# A nanobody against a phosphopantetheine attachment site

Our starting design is a nanobody that sits against a largely helical target, a phosphopantetheine attachment site from Pseudonocardiaceae. All structures and binding outcomes here are computed, not measured.

Target sequence: MPLQELEVSRIWADVIGIPEADADTNFFDLGGNSMLLLELINQLNEKLGIDTDVLMLLEHPTVAKLTSHVNSLDA

Starting nanobody: QVQLVESGGGLVQAGGSLRLSCAASGSIDSILIEGWYRQAPGKERELVAAILLYGRINYADSVKGRFTISRDNAKNTVYLQMNSLKPEDTAVYYCNFLIRRSSGGRYYTDDYWGKGTPVTVSS

Folding the sequences together gives this model.
């Protein structure tokens, strides 16, 4: 059940409209904004069955950081 | 409930300046993101500038160096100083607040938009 960075990265990239979302680059540096953040959260939760929110994304704003944080909650 | 009131729009000649204000009122627990979007006729709404939680500021490339976003925490008000205005800046400008709310031991994010303030930049 561990979340994989590749799964997260694909959704991230699709929401922003870029071909690839570097795992260590902040969502807002990749072209994200508050409207896209809400869409990202909806897509992550729906497609991956996880429970993210705006604060979590602001505190863990890269693919790598978010993935690691979500996996740590299942301990 | 939260209500947003924009002001400061209008007609200005190219090269001029305007300052937009957006005051948030009502029950505000904590503001996660606040900022400005704009929409020109026939175009999608686009980011202009936003202040994120912990102070990060995000600007559209087209306004960097010309526009400055700021806030007054005591008044729950966000400002957009628009300098060196161009006809391409003509749009309706909307303020946006993402606000964290707690209810029944759970957290929610509420997405609030102002009604919009028109800005016209004539050549």
């Amino acid at each position: 059940m561990p979340l994989q960075e590749l799964e997260v990265s694909r959704i991230w990239a699709d929401v922003i409209g870029i071909p690839e979302a570097d795992a260590d680059t902040n969502f807002f540096d990749l072209g994200g904004n508050s409207m896209l953040l809400l869409e990202l959260i909806n897509q992550l939760n729906e497609k991956l069955g996880i429970d993210t929110d705006v604060l979590m994304l602001l505190e863990h704003p890269t693919v790598a950081k978010l993935t690691s944080h979500v996996n740590s909650l299942d301990a | 409930q939260v209500q947003l009131v924009e002001s400061g729009g209008g007609l200005v000649q190219a090269g001029g300046s305007l300052r937009l204000s957006c005051a948030a009122s009502g029950s505000i627990d904590s503001i996660l993101i606040e900022g400005w979007y704009r929409q020109a006729p026939g175009k999608e709404r686009e980011l202009v500038a936003a202040i994120l939680l912990y102070g990060r500021i995000n600007y559209a490339d087209s306004v960097k160096g010309r526009f400055t976003i700021s806030r007054d925490n005591a008044k729950n008000t966000v400002y957009l100083q628009m300098n060196s205005l161009k006809p391409e800046d003509t749009a309706v400008y909307y303020c946006n607040f993402l606000i964290r709310r707690s209810s029944g031991g759970r957290y929610y994010t509420d997405d609030y938009w102002g009604k919009g303030t028109p800005v016209t930049v004539s050549s």

Numbering runs sequentially along each chain, without an antibody scheme. Target residues are always labelled as such; all others belong to the binder.

The CDR1 residues L32 and I33, with L52 and L53 of CDR2, cover a hydrophobic patch that includes target F28, V54 and L58. Framework Y37 hydrogen-bonds to target N33, S34 and the M35 backbone, while L98 of CDR3 lies against target S34, L38 and V54. R56 forms a salt bridge with target D29, and R100 another with target D53. Each design is made from, and compared with, the best so far, which we call the baseline.

## The hydrophobic patch and the CDR2 edge

How does binding shift, if at all, with L32E in CDR1 and R100L in CDR3?

Prediction: It shifts sharply downward. L32 had touched target V54, and R100 had reached target D53 and L55. The variant cannot be placed reliably, so its contacts are unknown. Putting a carboxylate against a hydrophobic surface is a plausible cost, though a salt bridge is removed too. The baseline stands.

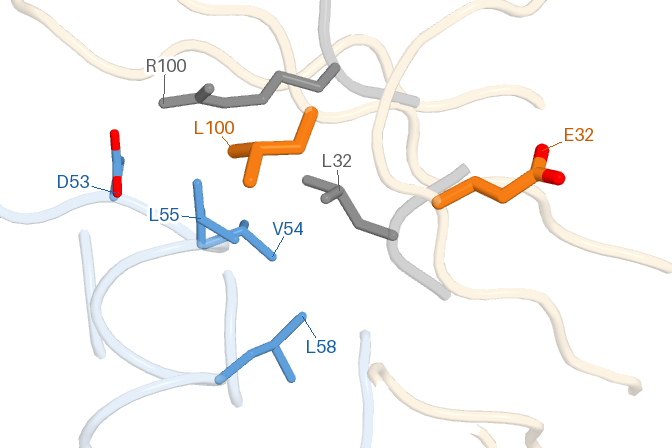
L32E and R100L are laid onto the earlier pose near target D53, V54, L55 and L58, with old side chains gray, new ones orange and target residues blue. The close-ups each come from a single predicted structure, whose polar contacts are dashed; the discussion ignores those that don't recur across predictions.

Do L52I in CDR2 and Y107S in CDR3 strengthen binding?

Prediction: Yes, binding strengthens. I52 keeps the leucine's contacts with target F28 and L58, and S107 grazes target D53, where the tyrosine had no steady partner. Nearby, I33 gains target F28, and R56 gains target N26 and F28. A snugger fit around that aromatic ring may explain the gain. Both mutations enter the baseline.

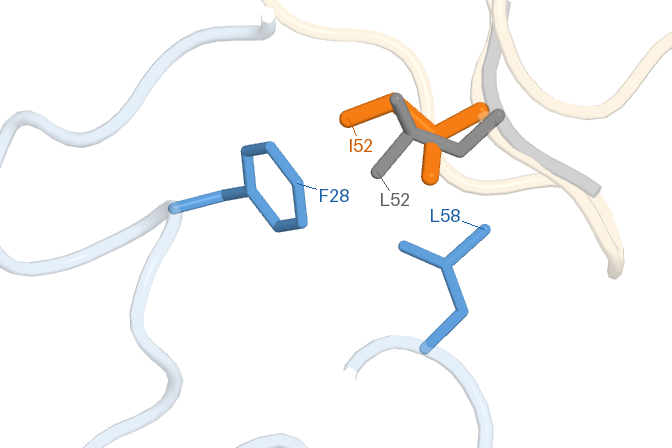
L52I is shown with target F28 and L58.

Suppose a colleague expects R56K with N58K, both in CDR2, to bind more poorly than the baseline. Is that so?

Prediction: Yes, much more poorly. K56 keeps target N26 and the salt bridge to target D29 but loses target F28. K58 hydrogen-bonds to the backbone of target F28, where the asparagine only brushed target F28 and G32. That new bond evidently does not compensate, perhaps because two nearby lysines crowd this edge. We keep the baseline.

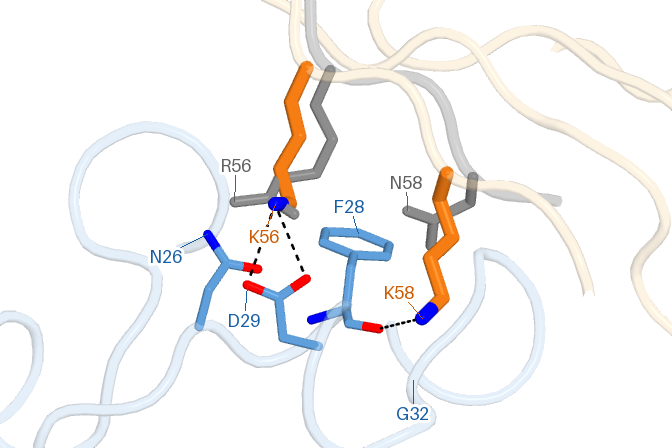
R56K and N58K are shown with target N26, F28, D29 and G32.

Does L32F with R56K tighten the binder's hold?

Prediction: Yes, the hold tightens. Leucine at 32 reached only target V54, whereas phenylalanine spans target V54, L55 and L58, although I33 gives up target L58. This time K56 retains all the arginine's partners. The broader hydrophobic coverage is the likelier cause, but the mutations are not separated. Both are carried forward.

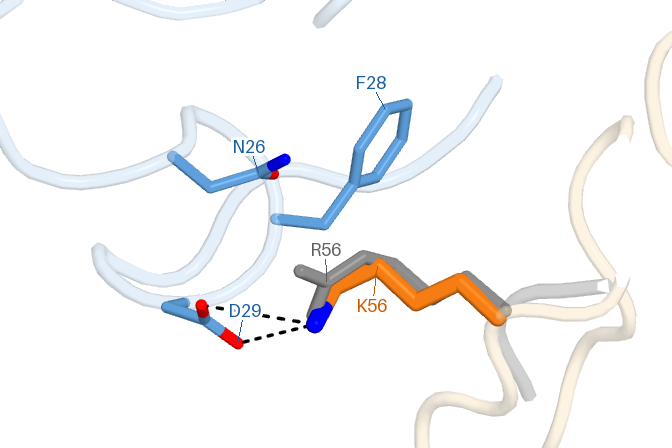
R56K is shown with target N26, F28 and D29.

## CDR1 and its neighbouring loops

Is S30R in CDR1, together with K56R, an improvement on the baseline?

Prediction: No, it is a large step backward. S30 had no steady contact, and R30 only skims target L55. R56 meets target N26, F28 and D29 just as the lysine did. The contacts do not explain the drop, and neither mutation is kept.

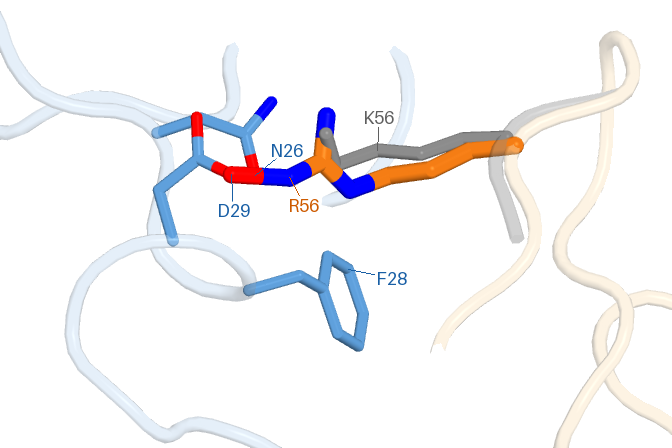
K56R is shown with target N26, F28 and D29.

Is binding preserved, improved or reduced after S30R with D110Y in CDR3?

Prediction: Reduced. R30 again only skims target L55. Position 110 has no steady target contact as either residue, but its neighbour T109 loses target V54, suggesting a small shift in the loop. The baseline is unchanged.

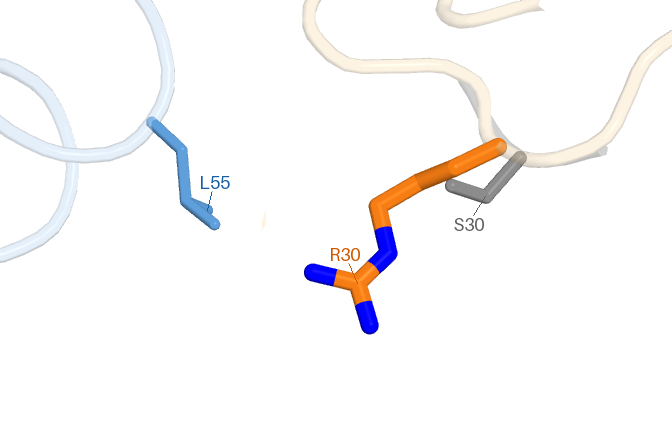
S30R is shown with target L55.

Which way does binding move with F32M and the CDR3 mutation D111F?

Prediction: Far downward. F32 had covered target V54, L55 and L58, and D111 had rested against target L38. No dependable pose emerges for the variant. Flexible methionine may cover the patch less well than a flat ring, or phenylalanine may be too bulky at 111. Both are discarded.

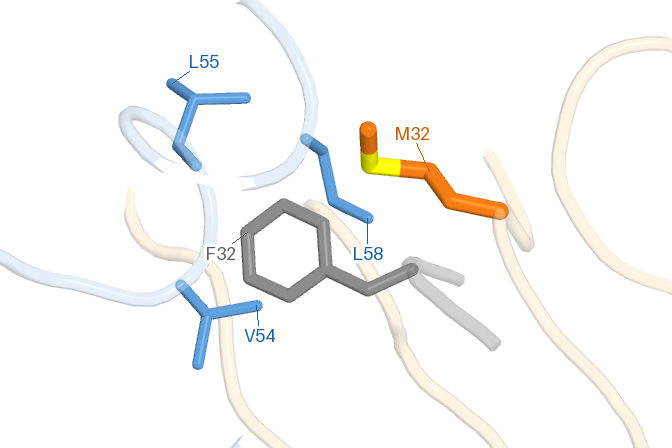
F32M is shown with target V54, L55 and L58.

Does F32L with K56S strengthen binding?

Prediction: No, binding gets much weaker. L32 reaches only target V54, though I33 recovers target L58. Short, uncharged S56 loses target N26, F28 and the salt bridge to target D29. Two parts of the interface thin out at once, which probably accounts for the fall. The baseline stays.

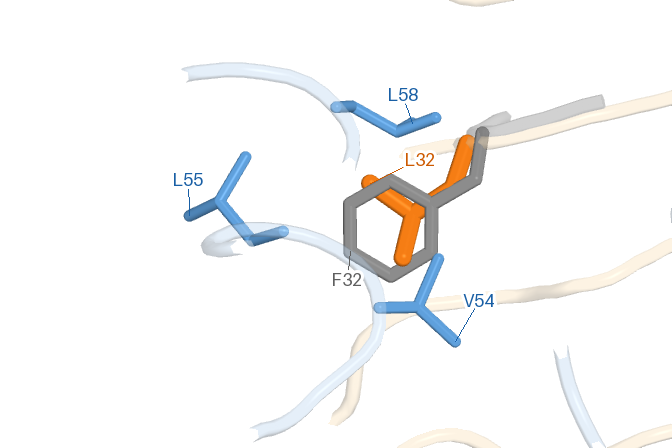
F32L is shown with target V54, L55 and L58.

Would our colleague be justified in expecting poorer binding from F32L with K56G?

Prediction: Yes, far poorer. L32 touches target V54 and L58 but misses target L55, and G56 has no steady contact. Y54 takes over target L58 from L53 and loses its hydrogen bond to target E59. Glycine may loosen CDR2 as well as removing its salt bridge. We retain F32 and K56.

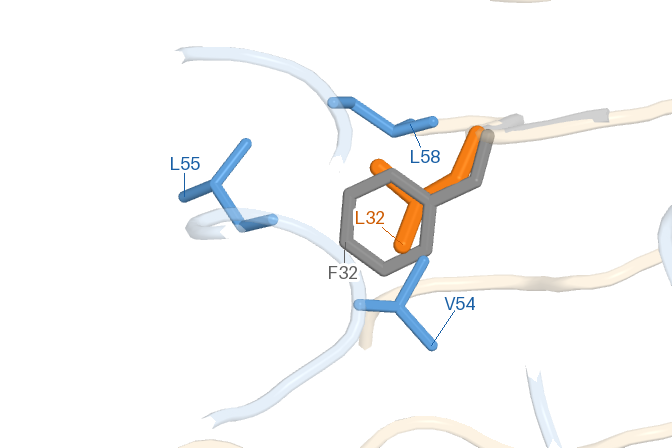
F32L is shown with target V54, L55 and L58.

## The CDR2 and CDR3 contacts

Do Y54W in CDR2 and L98I in CDR3 give a firmer hold?

Prediction: No, the hold is much weaker. W54 trades the tyrosine's hydrogen bond to target E59 for packing against target L55, L58 and E59. I98 keeps target S34 and L38 and adds target V54, while Y37 gains a hydrogen bond to target N33. More contact need not mean a better fit: the lost hydroxyl or the altered branching at 98 may matter more. Neither is adopted.

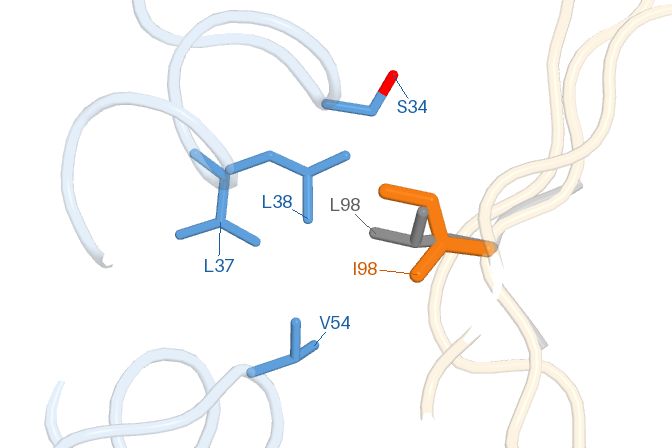
L98I is shown with target S34, L37, L38 and V54.

Does I52Y with R100T improve on the baseline?

Prediction: No, it falls far behind. I52 had rested on target F28, while R100 by now only grazed target L55. The variant's position on the target is uncertain. Tyrosine may be too large for the space beside target F28, though the threonine could contribute. The baseline holds.

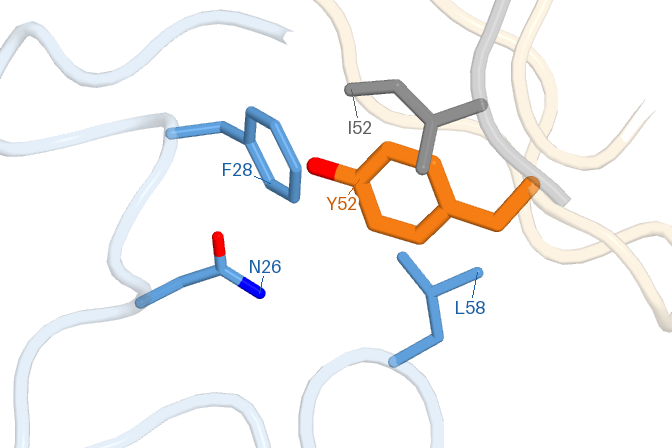
I52Y is shown with target N26, F28 and L58.

Is binding preserved, improved or reduced after K56R with T109S in CDR3?

Prediction: Preserved. R56 keeps target N26, F28 and the salt bridge to target D29, and S109 still touches target V54. Either long, positive side chain appears to serve at 56, so K56R alone is an unlikely explanation for the earlier drop alongside S30R. With no gain, the baseline remains.

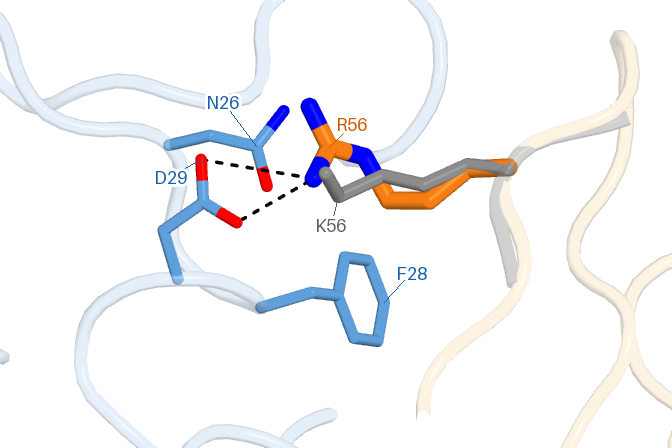
K56R is shown with target N26, F28 and D29.

What happens to binding with S30R and R100E?

Prediction: It shifts upward. R30 now settles against target L55, which the serine did not engage, while E100 only brushes that residue, as R100 did. Elsewhere, R106 gains a salt bridge to target D51, and Y37 a hydrogen bond to the backbone of target M35. Both earlier S30R designs kept R100, so reversing that charge may relieve repulsion between the loops and let R30 settle. The pair joins the baseline.

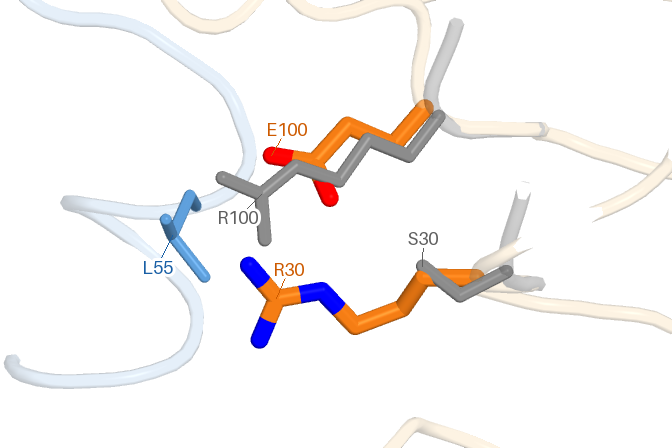
S30R and R100E are shown with target L55.

## Around target S34 and F28

Do L98S and R106W, both in CDR3, strengthen binding?

Prediction: No, binding gets far weaker. L98 had lain against target S34 and L38, and R106 had paired with target D51. The variant has no trustworthy pose. Serine probably leaves a gap where leucine sat, and tryptophan cannot form a salt bridge. Both are set aside.

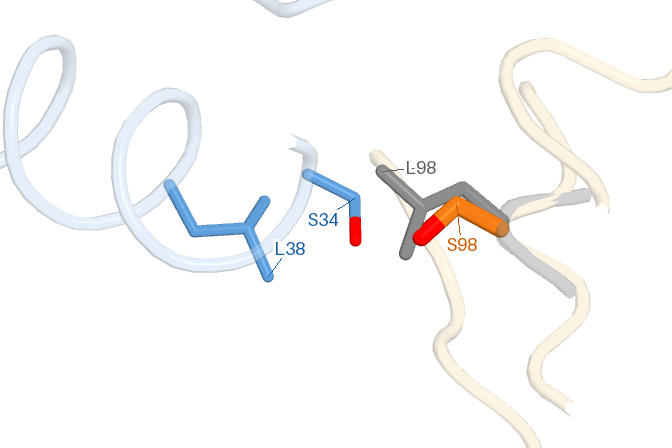
L98S is laid onto the earlier pose beside target S34 and L38.

Our colleague expects Y54P with L98G to bind more poorly. Should we agree?

Prediction: Yes, binding is much poorer. The mutations remove the hydroxyl that bonded to target E59 and the side chain that met target S34 and L38. Proline and glycine may also disturb the loop backbones, but the pose is too uncertain to show new contacts. The baseline stays.

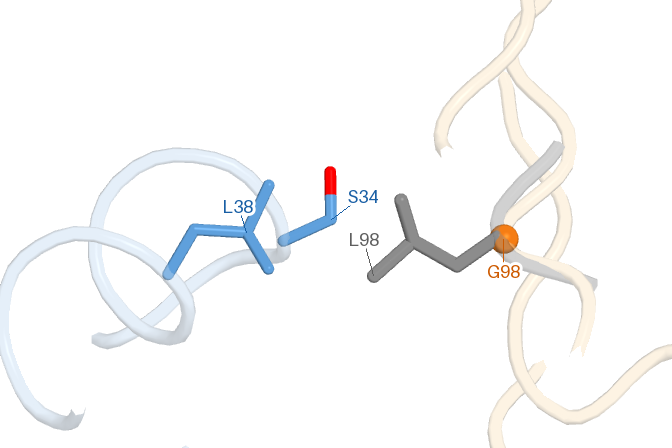
L98G is laid onto the earlier pose beside target S34 and L38.

Does I33V in CDR1, with Y54S, strengthen the hold?

Prediction: No, it weakens greatly. I33 had spanned target F28 and S34, and Y54 had reached target E59. Again the variant cannot be placed with confidence. Both replacements are shorter and may fall short of those partners, even though serine keeps a hydroxyl. Neither is kept.

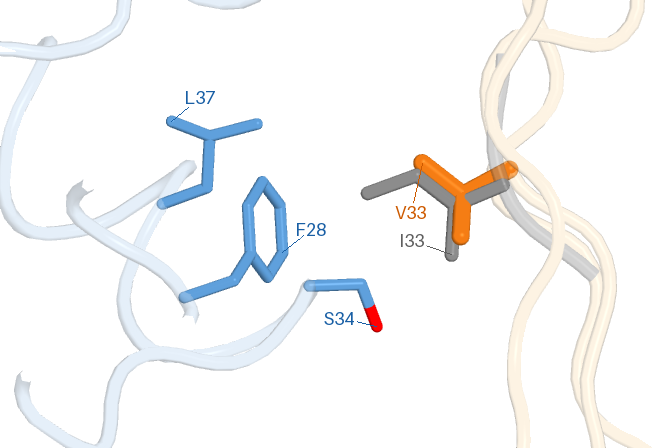
I33V is shown with target F28, S34 and L37.

Is F32Y with I52V an improvement?

Prediction: No, it is a large step backward. Y32 covers target V54, L55 and L58 as phenylalanine did, and V52 keeps target F28 and adds target L58. Y54 gains target L55, and D111 a hydrogen bond to target S34. However, R30 loses target L55, and Y37 loses its hydrogen bonds to the side chain and backbone of target S34. These small mutations may shift the binder enough to disturb its framework contacts. The baseline stands.

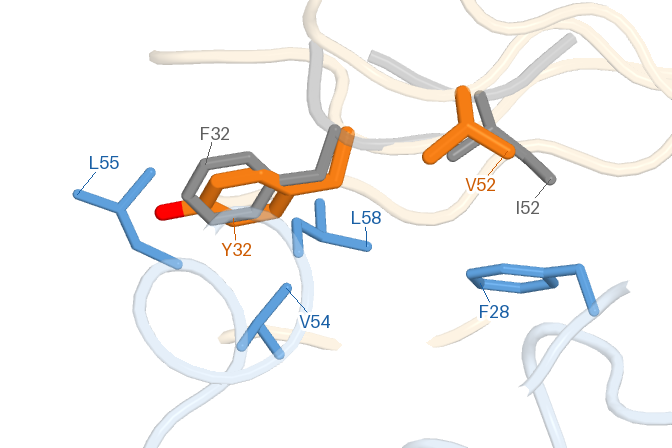
F32Y and I52V are shown with target F28, V54, L55 and L58.

## The whole interface

The best design carries S30R, L32F, L52I, R56K, R100E and Y107S. It is predicted to bind far better than the starting nanobody, with a confidently modelled interface.

Final nanobody: QVQLVESGGGLVQAGGSLRLSCAASGSIDRIFIEGWYRQAPGKERELVAAIILYGKINYADSVKGRFTISRDNAKNTVYLQMNSLKPEDTAVYYCNFLIERSSGGRSYTDDYWGKGTPVTVSS

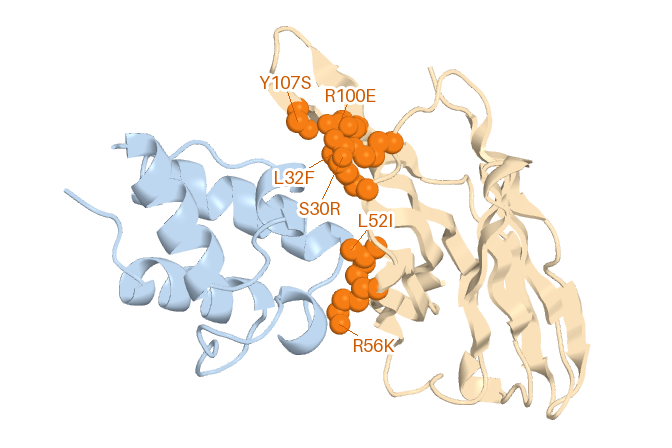
The final complex shows the target in pale blue, the binder in pale orange and the side chains that differ from the start as orange spheres.

What does this target want? Because mutations came in pairs, individual preferences are inferences. The predictions favor closely fitted hydrophobic side chains: phenylalanine at 32 across target V54, L55 and L58, isoleucines at 33 and 52 against target F28, and leucine at 98 against target S34 and L38.

Around these, they favor lysine or arginine at 56 for target D29, tyrosine at 54 for target E59, and arginine at 106 for target D51. Arginine at 30, against target L55, is favored only in the design with E100. Framework Y37, never mutated, supplies hydrogen bonds around target S34 that appear worth protecting.

The predictions argue against a charge at 32, short side chains at 56 or 98, a bulky ring at 52, and replacing Y54. Even conservative swaps call for care when they add contacts at the expense of existing hydrogen bonds.